The target is the bacterial large ribosomal subunit protein bL21: MFAVIKTGGKQYSVTAGDTITVMALEGAAGDKITFDEVLFVGAEGSAKIGAPLVAGASVTGEIAEQARSPKTLSFKKRRRQNSKRKRGHRQDLTIVRITGIEAGA

The starting design is a 73-residue minibinder: SHHDEEEEAGLSPEMKETIERIVEVMVKRARKKGRSKERVIRMMRRIAREDFPSPLARRVIAKAERAIRRLMQ

A model of the two together, with the target as the first chain:
């Protein structure tokens, strides 16, 4: 069974046992999470494309790690030097292990 | 050359991306199971016709078939 989910404005093709890296989600390593924006679900001999979502479908996962993106490798350029940034230049990411896919009605 | 491209023009950018993701996973599974490109195309046509009304189904099929042919040359 496989699915396409949308989270953090991005789409991911997943099957059970996959590990995906998504934009930061709340939680700690070991926490169960559910993705309810499912755009497609498929299995042997059956499939459903959402319009835009597949009603009743969900994808379950477990947070494997809360991580940070690699450092931005942008070199300082004149345009960048005209603005101050106080924020860290890493984005928070969540590594999720996909544990199950439930087809909707 | 093909009417397939004209039929795709009615799909939103988000729907086009979703179709690409669907095709990617269907092709990956087909390779693991040794299924032919023609079987994948047949499956995609059936899915689209079951899930969408005829005008939209044709647009989805056109986009999906082009992606399948590209990935399974």

The site spans several of the target's strands and their loops. It offers nonpolar side chains, including Phe2, Val4, Leu39, Phe40 and Ile49, alongside the polar Lys6, Gln11, Ser13 and Glu44. The binder meets it with its first two helices and adjoining loops. All structures and binding changes described here come from computed predictions, not measurements.

What happens with R21F+V25L, both in the first helix? The binder's Arg21 lies against target Val4 and Gln11 and hydrogen bonds with Gln11 and Ser13, while its Val25 touches target Phe2. The pair is predicted to impair binding, so the starting design stays. The candidate cannot be placed reliably on the target, leaving it unclear which mutation is responsible.

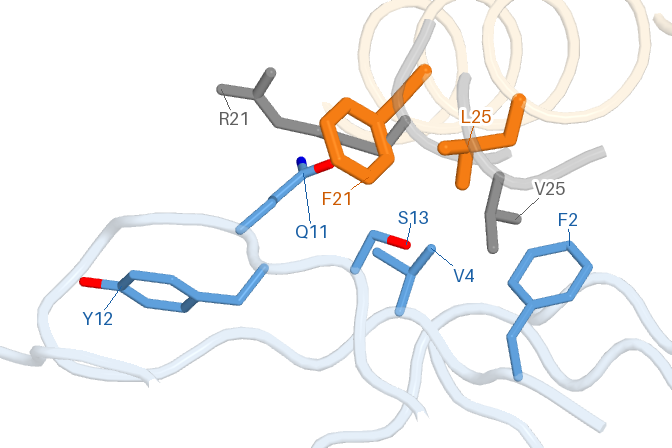
R21F+V25L near target Phe2, Val4, Gln11 and Ser13, with old side chains in gray, new ones in orange and target residues in blue. In every panel, a dashed line is a polar contact in that particular model; the text follows the consensus of the predictions, so the two can differ.

How does D51H fare in the second helix? The binder's Asp51 rests against target Lys48 and Ile49 and hydrogen bonds to the Ile49 backbone. The modelled interaction gets stronger, and this candidate becomes the working design. Histidine makes the same contacts, so they do not explain the gain, though a mostly neutral side chain may be easier to bury beside isoleucine.

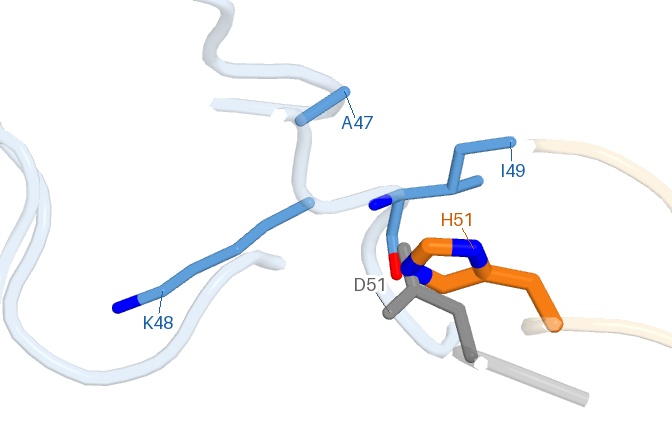
D51H beside target Ala47, Lys48 and Ile49.

What does E17N do to the first helix, where the binder's Glu17 leans on target Gln11? It is expected to reduce affinity and is not kept. Asn17 only grazes Gln11, and binder Ile22 loses touch with target Ile49. Shorter reach or the missing negative charge could be the cause.

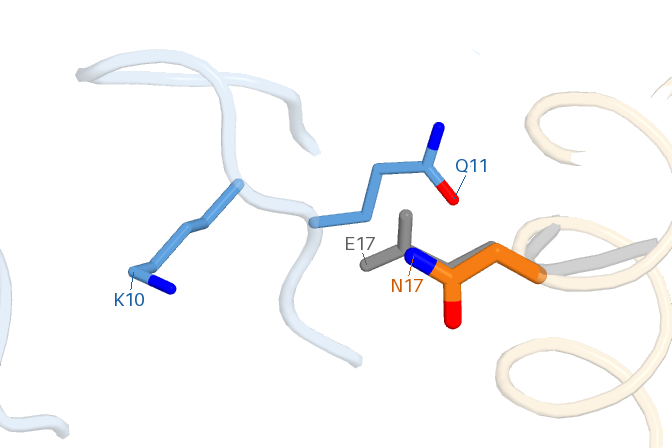
E17N beside target Lys10 and Gln11.

And I22N+R35H? The binder's Ile22, in the first helix, sits against target Phe40, while its loop residue Arg35, initially paired with target Glu44, now only brushes it. The modelled interaction gets much weaker, and no dependable bound arrangement emerges. A polar amide plausibly suits the phenylalanine surface poorly, but its effect cannot be separated from that of R35H.

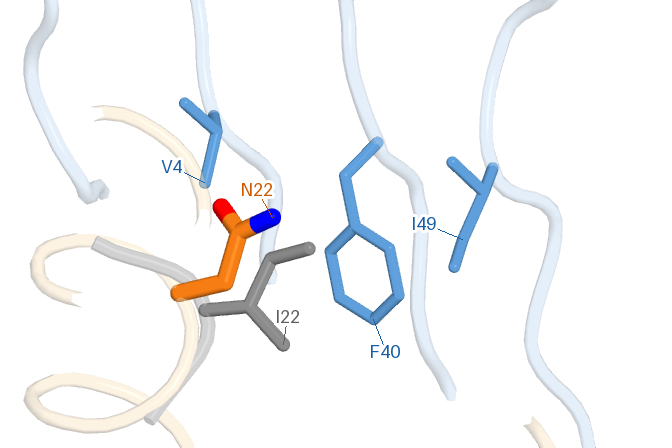
I22N, overlaid on the earlier design's pose, with target Val4, Phe40 and Ile49.

What comes of E17Y+R35A? In the working design, Glu17 contacts target Gln11 and Arg35 just reaches target Glu44. These mutations are predicted to impair binding. Tyr17 hardly meets Gln11 despite its size, and Ala35 has no lasting contact, which suggests that neither replaces what was removed.

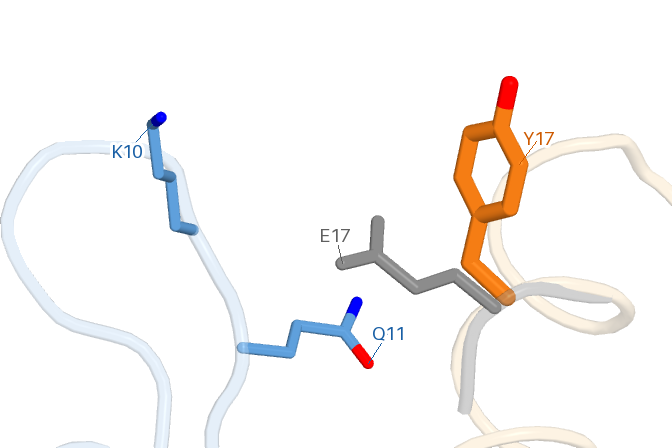
E17Y with target Lys10 and Gln11.

Does E14D+R35Y change the picture? The binder's Glu14, in the first helix, forms a salt bridge with target Lys6, and its Arg35 skims target Glu44. The candidate is expected to reduce affinity and is set aside. Asp14 keeps the salt bridge and Tyr35 still skims Glu44, so the contacts offer no clear explanation.

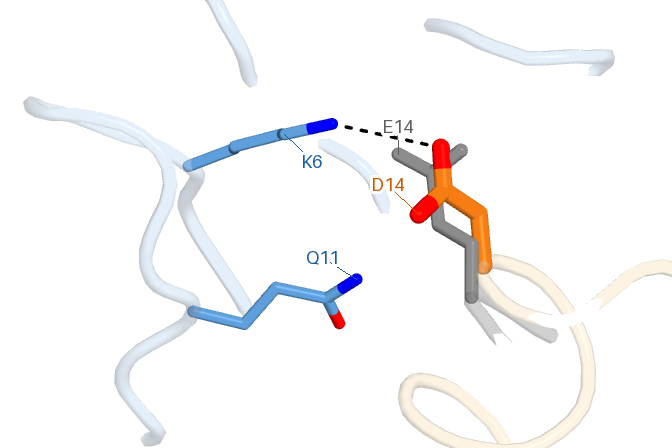
E14D next to target Lys6 and Gln11.

What about R21I+L56M? The binder's Arg21 lies over target Val4 and Gln11, whereas Leu56, in its third helix, has no regular contact with the target. Together the mutations are predicted to improve binding, and both enter the working design.

Ile21 fits against target Val4, Gln11 and Ser13, while Met56 stays off the interface. Binder Glu14 gains a backbone hydrogen bond to target Gln11, although binder His51 loses its bond to target Ile49. A compact, branched side chain may suit the surface around Val4, but neither mutation is tested alone.

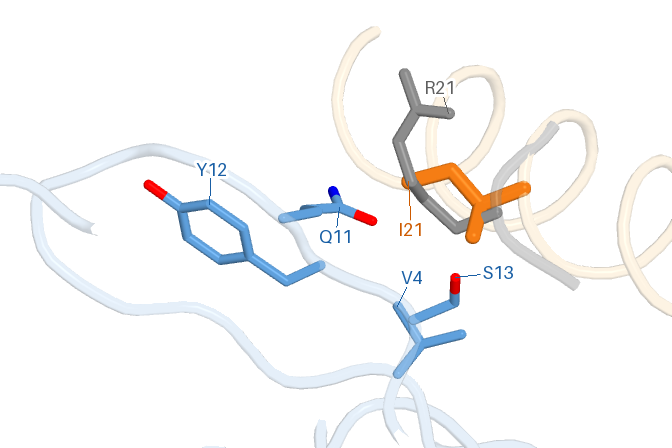
R21I among target Val4, Gln11, Tyr12 and Ser13.

Where does E17N+H51R lead? The binder's Glu17 touches target Gln11, and its His51 lies along target Lys48 and Ile49. The modelled interaction gets far weaker. Arg51 bonds to the Ile49 backbone, but Asn17 only brushes target Lys6, and the binder shifts, making new contacts with target Leu39, Ala51 and Pro52. Binder Glu14 loses its salt bridge, and both it and Thr18 lose backbone hydrogen bonds to Gln11. The new packing apparently cannot make up for these polar links.

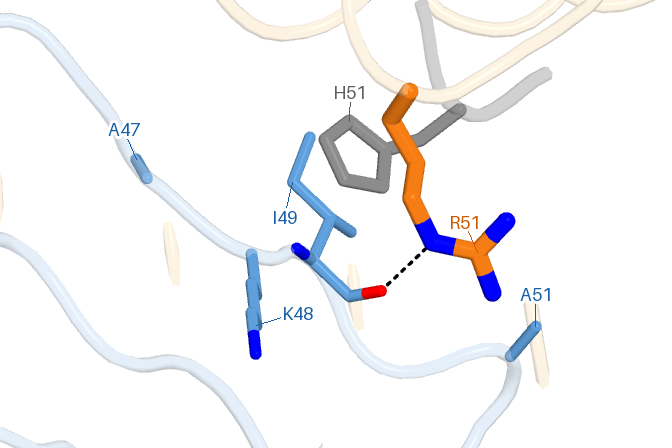
H51R with target Ala47, Lys48, Ile49 and Ala51.

How does the design respond to E17K+F52N? Its Glu17 meets target Gln11, and its Phe52, in the loop after the second helix, covers target Ile49 and Ala51. This candidate is expected to reduce affinity sharply, and its placement on the target is uncertain. Reversing a charge and removing an aromatic ring from a nonpolar patch could each contribute.

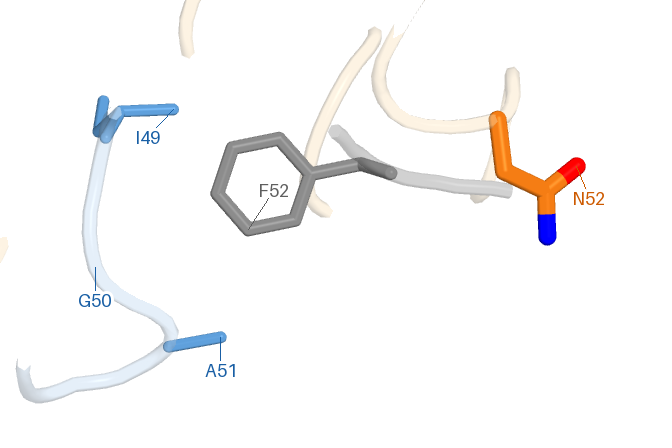
F52N, superimposed on the earlier design's pose, with target Ile49, Gly50 and Ala51.

Does M43D matter, given that Met43 in the binder's second helix makes no consistent target contact? It is predicted to impair binding, so the working design keeps methionine. Asp43 makes no consistent contact either, and the interface does not account for the result. One possibility is that aspartate, a poor helix former, unsettles the binder itself.

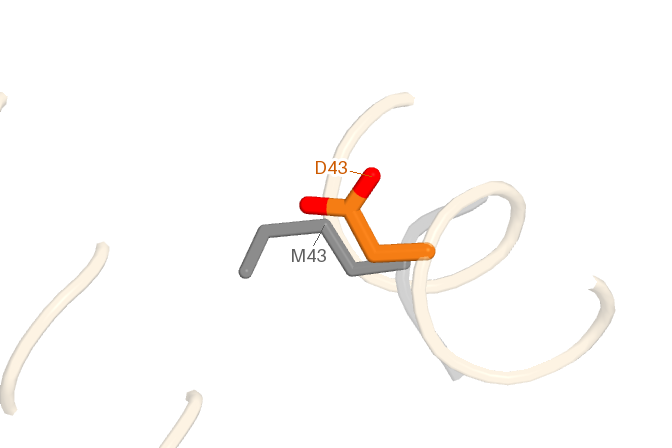
M43D, with no target residue near enough to be drawn.

What follows from E17S+R29M, both in the first helix? The binder's Glu17 rests on target Gln11, and its Arg29 on target Phe2. The modelled interaction gets much weaker, with no trustworthy pose in which to read new contacts. The result fits the earlier losses on replacing Glu17, though R29M may share the responsibility.

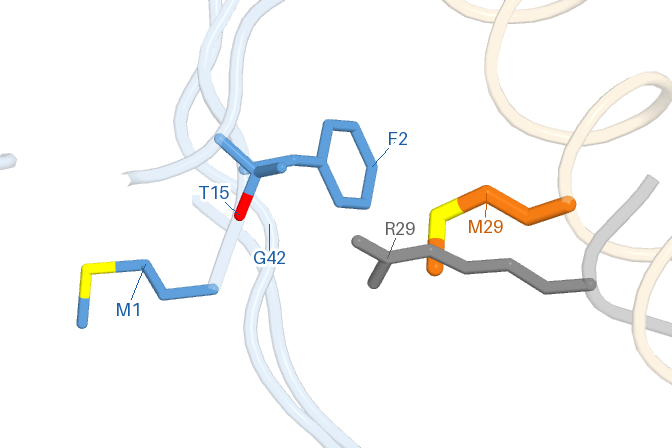
R29M near target Met1, Phe2, Thr15 and Gly42.

How about the neighbouring mutations E17Y+T18V? Binder Glu17 touches target Gln11, while binder Thr18 hydrogen bonds to that glutamine through both side chain and backbone and also contacts target Leu39. The pair is predicted to impair binding severely, and the candidate finds no convincing position. Valine resembles threonine in shape but lacks its hydroxyl, so a lost hydrogen bond is a plausible cause, alongside any cost of E17Y.

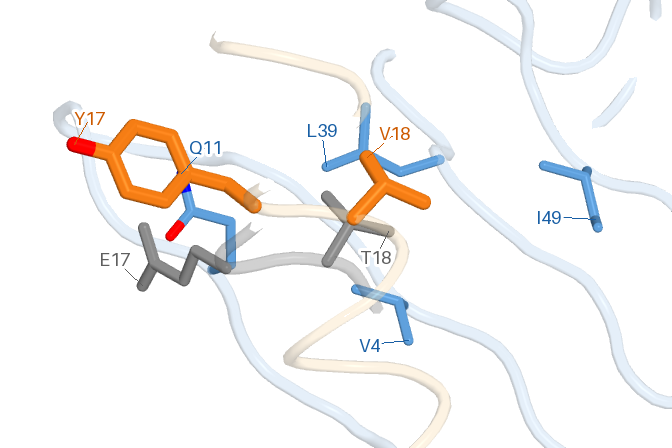
E17Y+T18V with target Val4, Gln11, Leu39 and Ile49.

What does E17R do on its own, replacing the binder glutamate that lies against target Gln11? It is expected to reduce affinity greatly. Arg17 finds no stable partner, and binder Glu14 and Thr18 lose their hydrogen bonds to Gln11, even as binder Val25 reaches target Ser13. Glu17 may help align this polar region, and a positive charge could be unwelcome near the target's lysines.

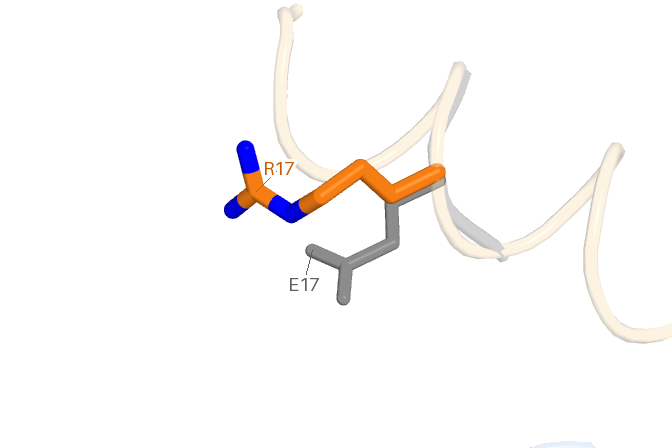
E17R, with the old binder overlaid on the new pose and no target residue close enough to draw.

What is the effect of larger rings, as in H51Y+F52W? The binder's His51 contacts target Lys48 and Ile49, and its Phe52 contacts target Ile49 and Ala51. The modelled interaction becomes far weaker. Tyr51 lies along target Ala47, Lys48 and Ile49 and bonds to the Ala47 backbone, but Trp52 scarcely reaches Ile49. The binder moves, and its Arg35 loses a salt bridge with target Glu44. Perhaps this corner cannot hold the combined bulk.

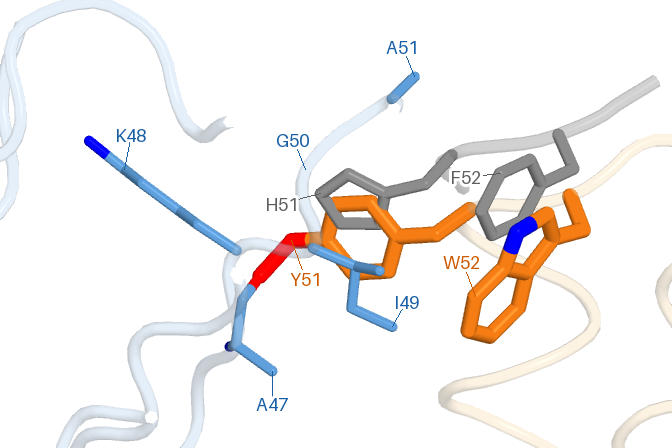
H51Y+F52W along target Ala47 through Ala51.

How does M26F+M43D turn out? The binder's Met26, in the first helix, touches target Phe2 in the starting design, but by now neither it nor Met43 holds a steady contact. The pair is expected to enhance affinity, and both mutations are carried forward.

Phe26 nestles against target Phe2, Phe40, Ala43 and Glu44, while binder Asp43 just brushes Glu44. Binder Arg29 gains packing against that glutamate and Arg46 bonds to its backbone, although binder Thr18 slips from target Leu39. Because M43D alone is unfavorable in the same background, the gain points to M26F, whose ring probably fills space beside the target's phenylalanines.

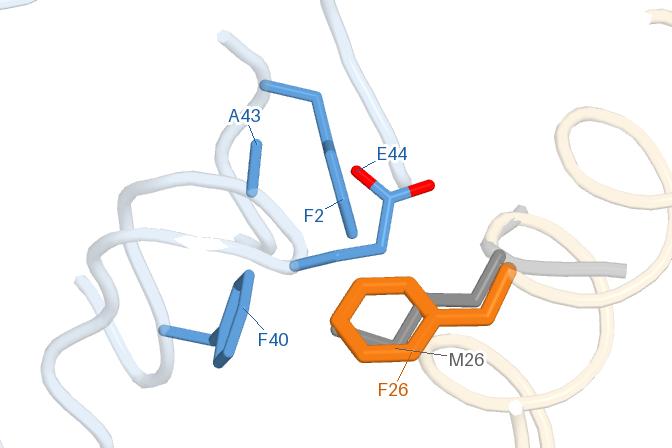
M26F among target Phe2, Phe40, Ala43 and Glu44.

What does E8A+H51N bring? Glu8 sits in a binder loop without a lasting target contact, and His51 lies against target Lys48 and Ile49, again bonded to the Ile49 backbone. The mutations are predicted to improve binding, and the working design takes both.

Asn51 keeps those contacts and also bonds to the backbone of target Ala47. Binder Ile47 gains contact with target Glu44, while binder Glu14 loses packing against target Lys6. A small amide that both donates and accepts hydrogen bonds seems well matched to this strand. Ala8 stays off the target, though a contribution from it cannot be excluded.

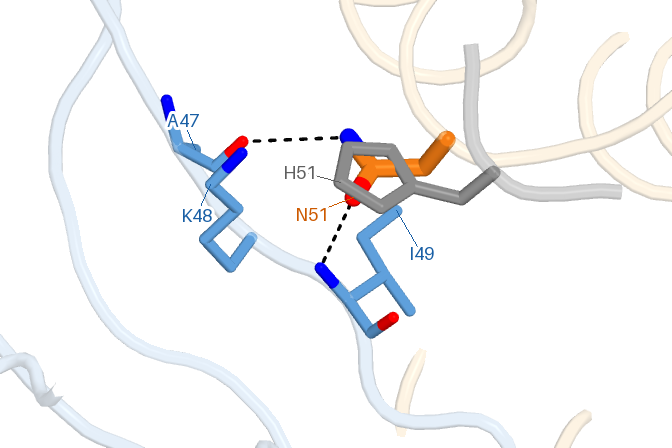
H51N beside target Ala47, Lys48 and Ile49.

And what of E14Y? The binder's Glu14 has a salt bridge with target Lys6 and a backbone hydrogen bond to target Gln11. The modelled interaction gets much weaker, and the mutation is dropped. Tyr14 settles against target Pro52 as the binder shifts. Binder Val25 and Arg29 pick up target Ser13 and Phe2, respectively, but Glu17 loses its packing and Thr18 its hydrogen bonds with Gln11. The salt bridge probably helps hold this end of the helix in place.

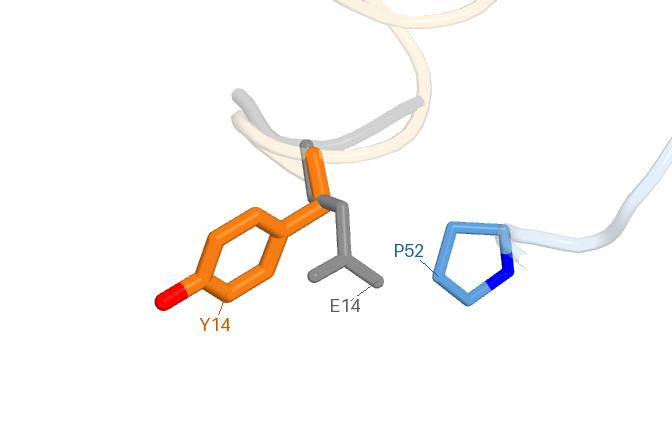
E14Y and target Pro52, with the old binder superimposed on the new pose.

The best design overall carries E8A+R21I+M26F+M43D+H51N+L56M, with position 51 having begun as aspartate. It is predicted to bind far better than the starting design, and its interface is modelled with confidence.

Its sequence is: SHHDEEEAAGLSPEMKETIEIIVEVFVKRARKKGRSKERVIRDMRRIARENFPSPMARRVIAKAERAIRRLMQ

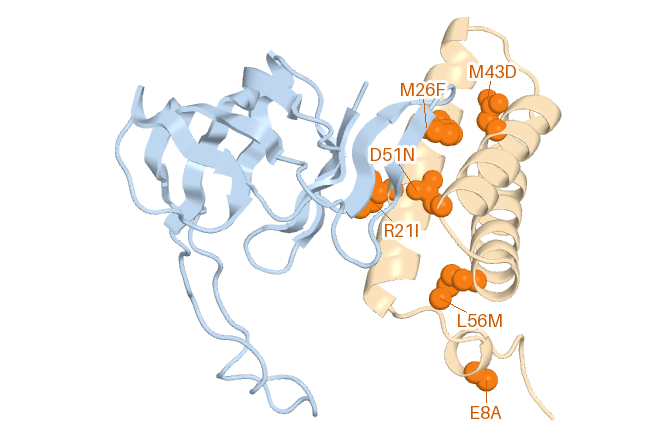
The whole final complex, with the target in pale blue, the binder in pale orange and side chains that differ from the start as orange spheres.

The predictions favor a binder whose first helix meets target Lys6 and Gln11 with polar side chains: Glu14 for the salt bridge, Glu17 against the glutamine, and Thr18 for hydrogen bonding. Farther along, they favor a nonpolar face, with binder Ile21 over target Val4, Ile22 on target Phe40, Val25 on target Phe2, and an aromatic Phe26 touching both phenylalanines.

Target Glu44 is met by binder arginines, with Arg29 and Arg35 forming salt bridges and Arg46 bonding to its backbone. Along the target strand from Ala47 to Ile49, the preferred arrangement is a compact, neutral hydrogen bonder at binder position 51, flanked by the hydrophobic Ile47 and Phe52.

The clearest things to avoid in the binder are replacing Glu17, especially with arginine, and trading Glu14 for tyrosine. The predictions also disfavor polar residues at 22 or 52, loss of the hydroxyl at 18, and extra bulk at 51 and 52, although those warnings rest on paired mutations and are less certain.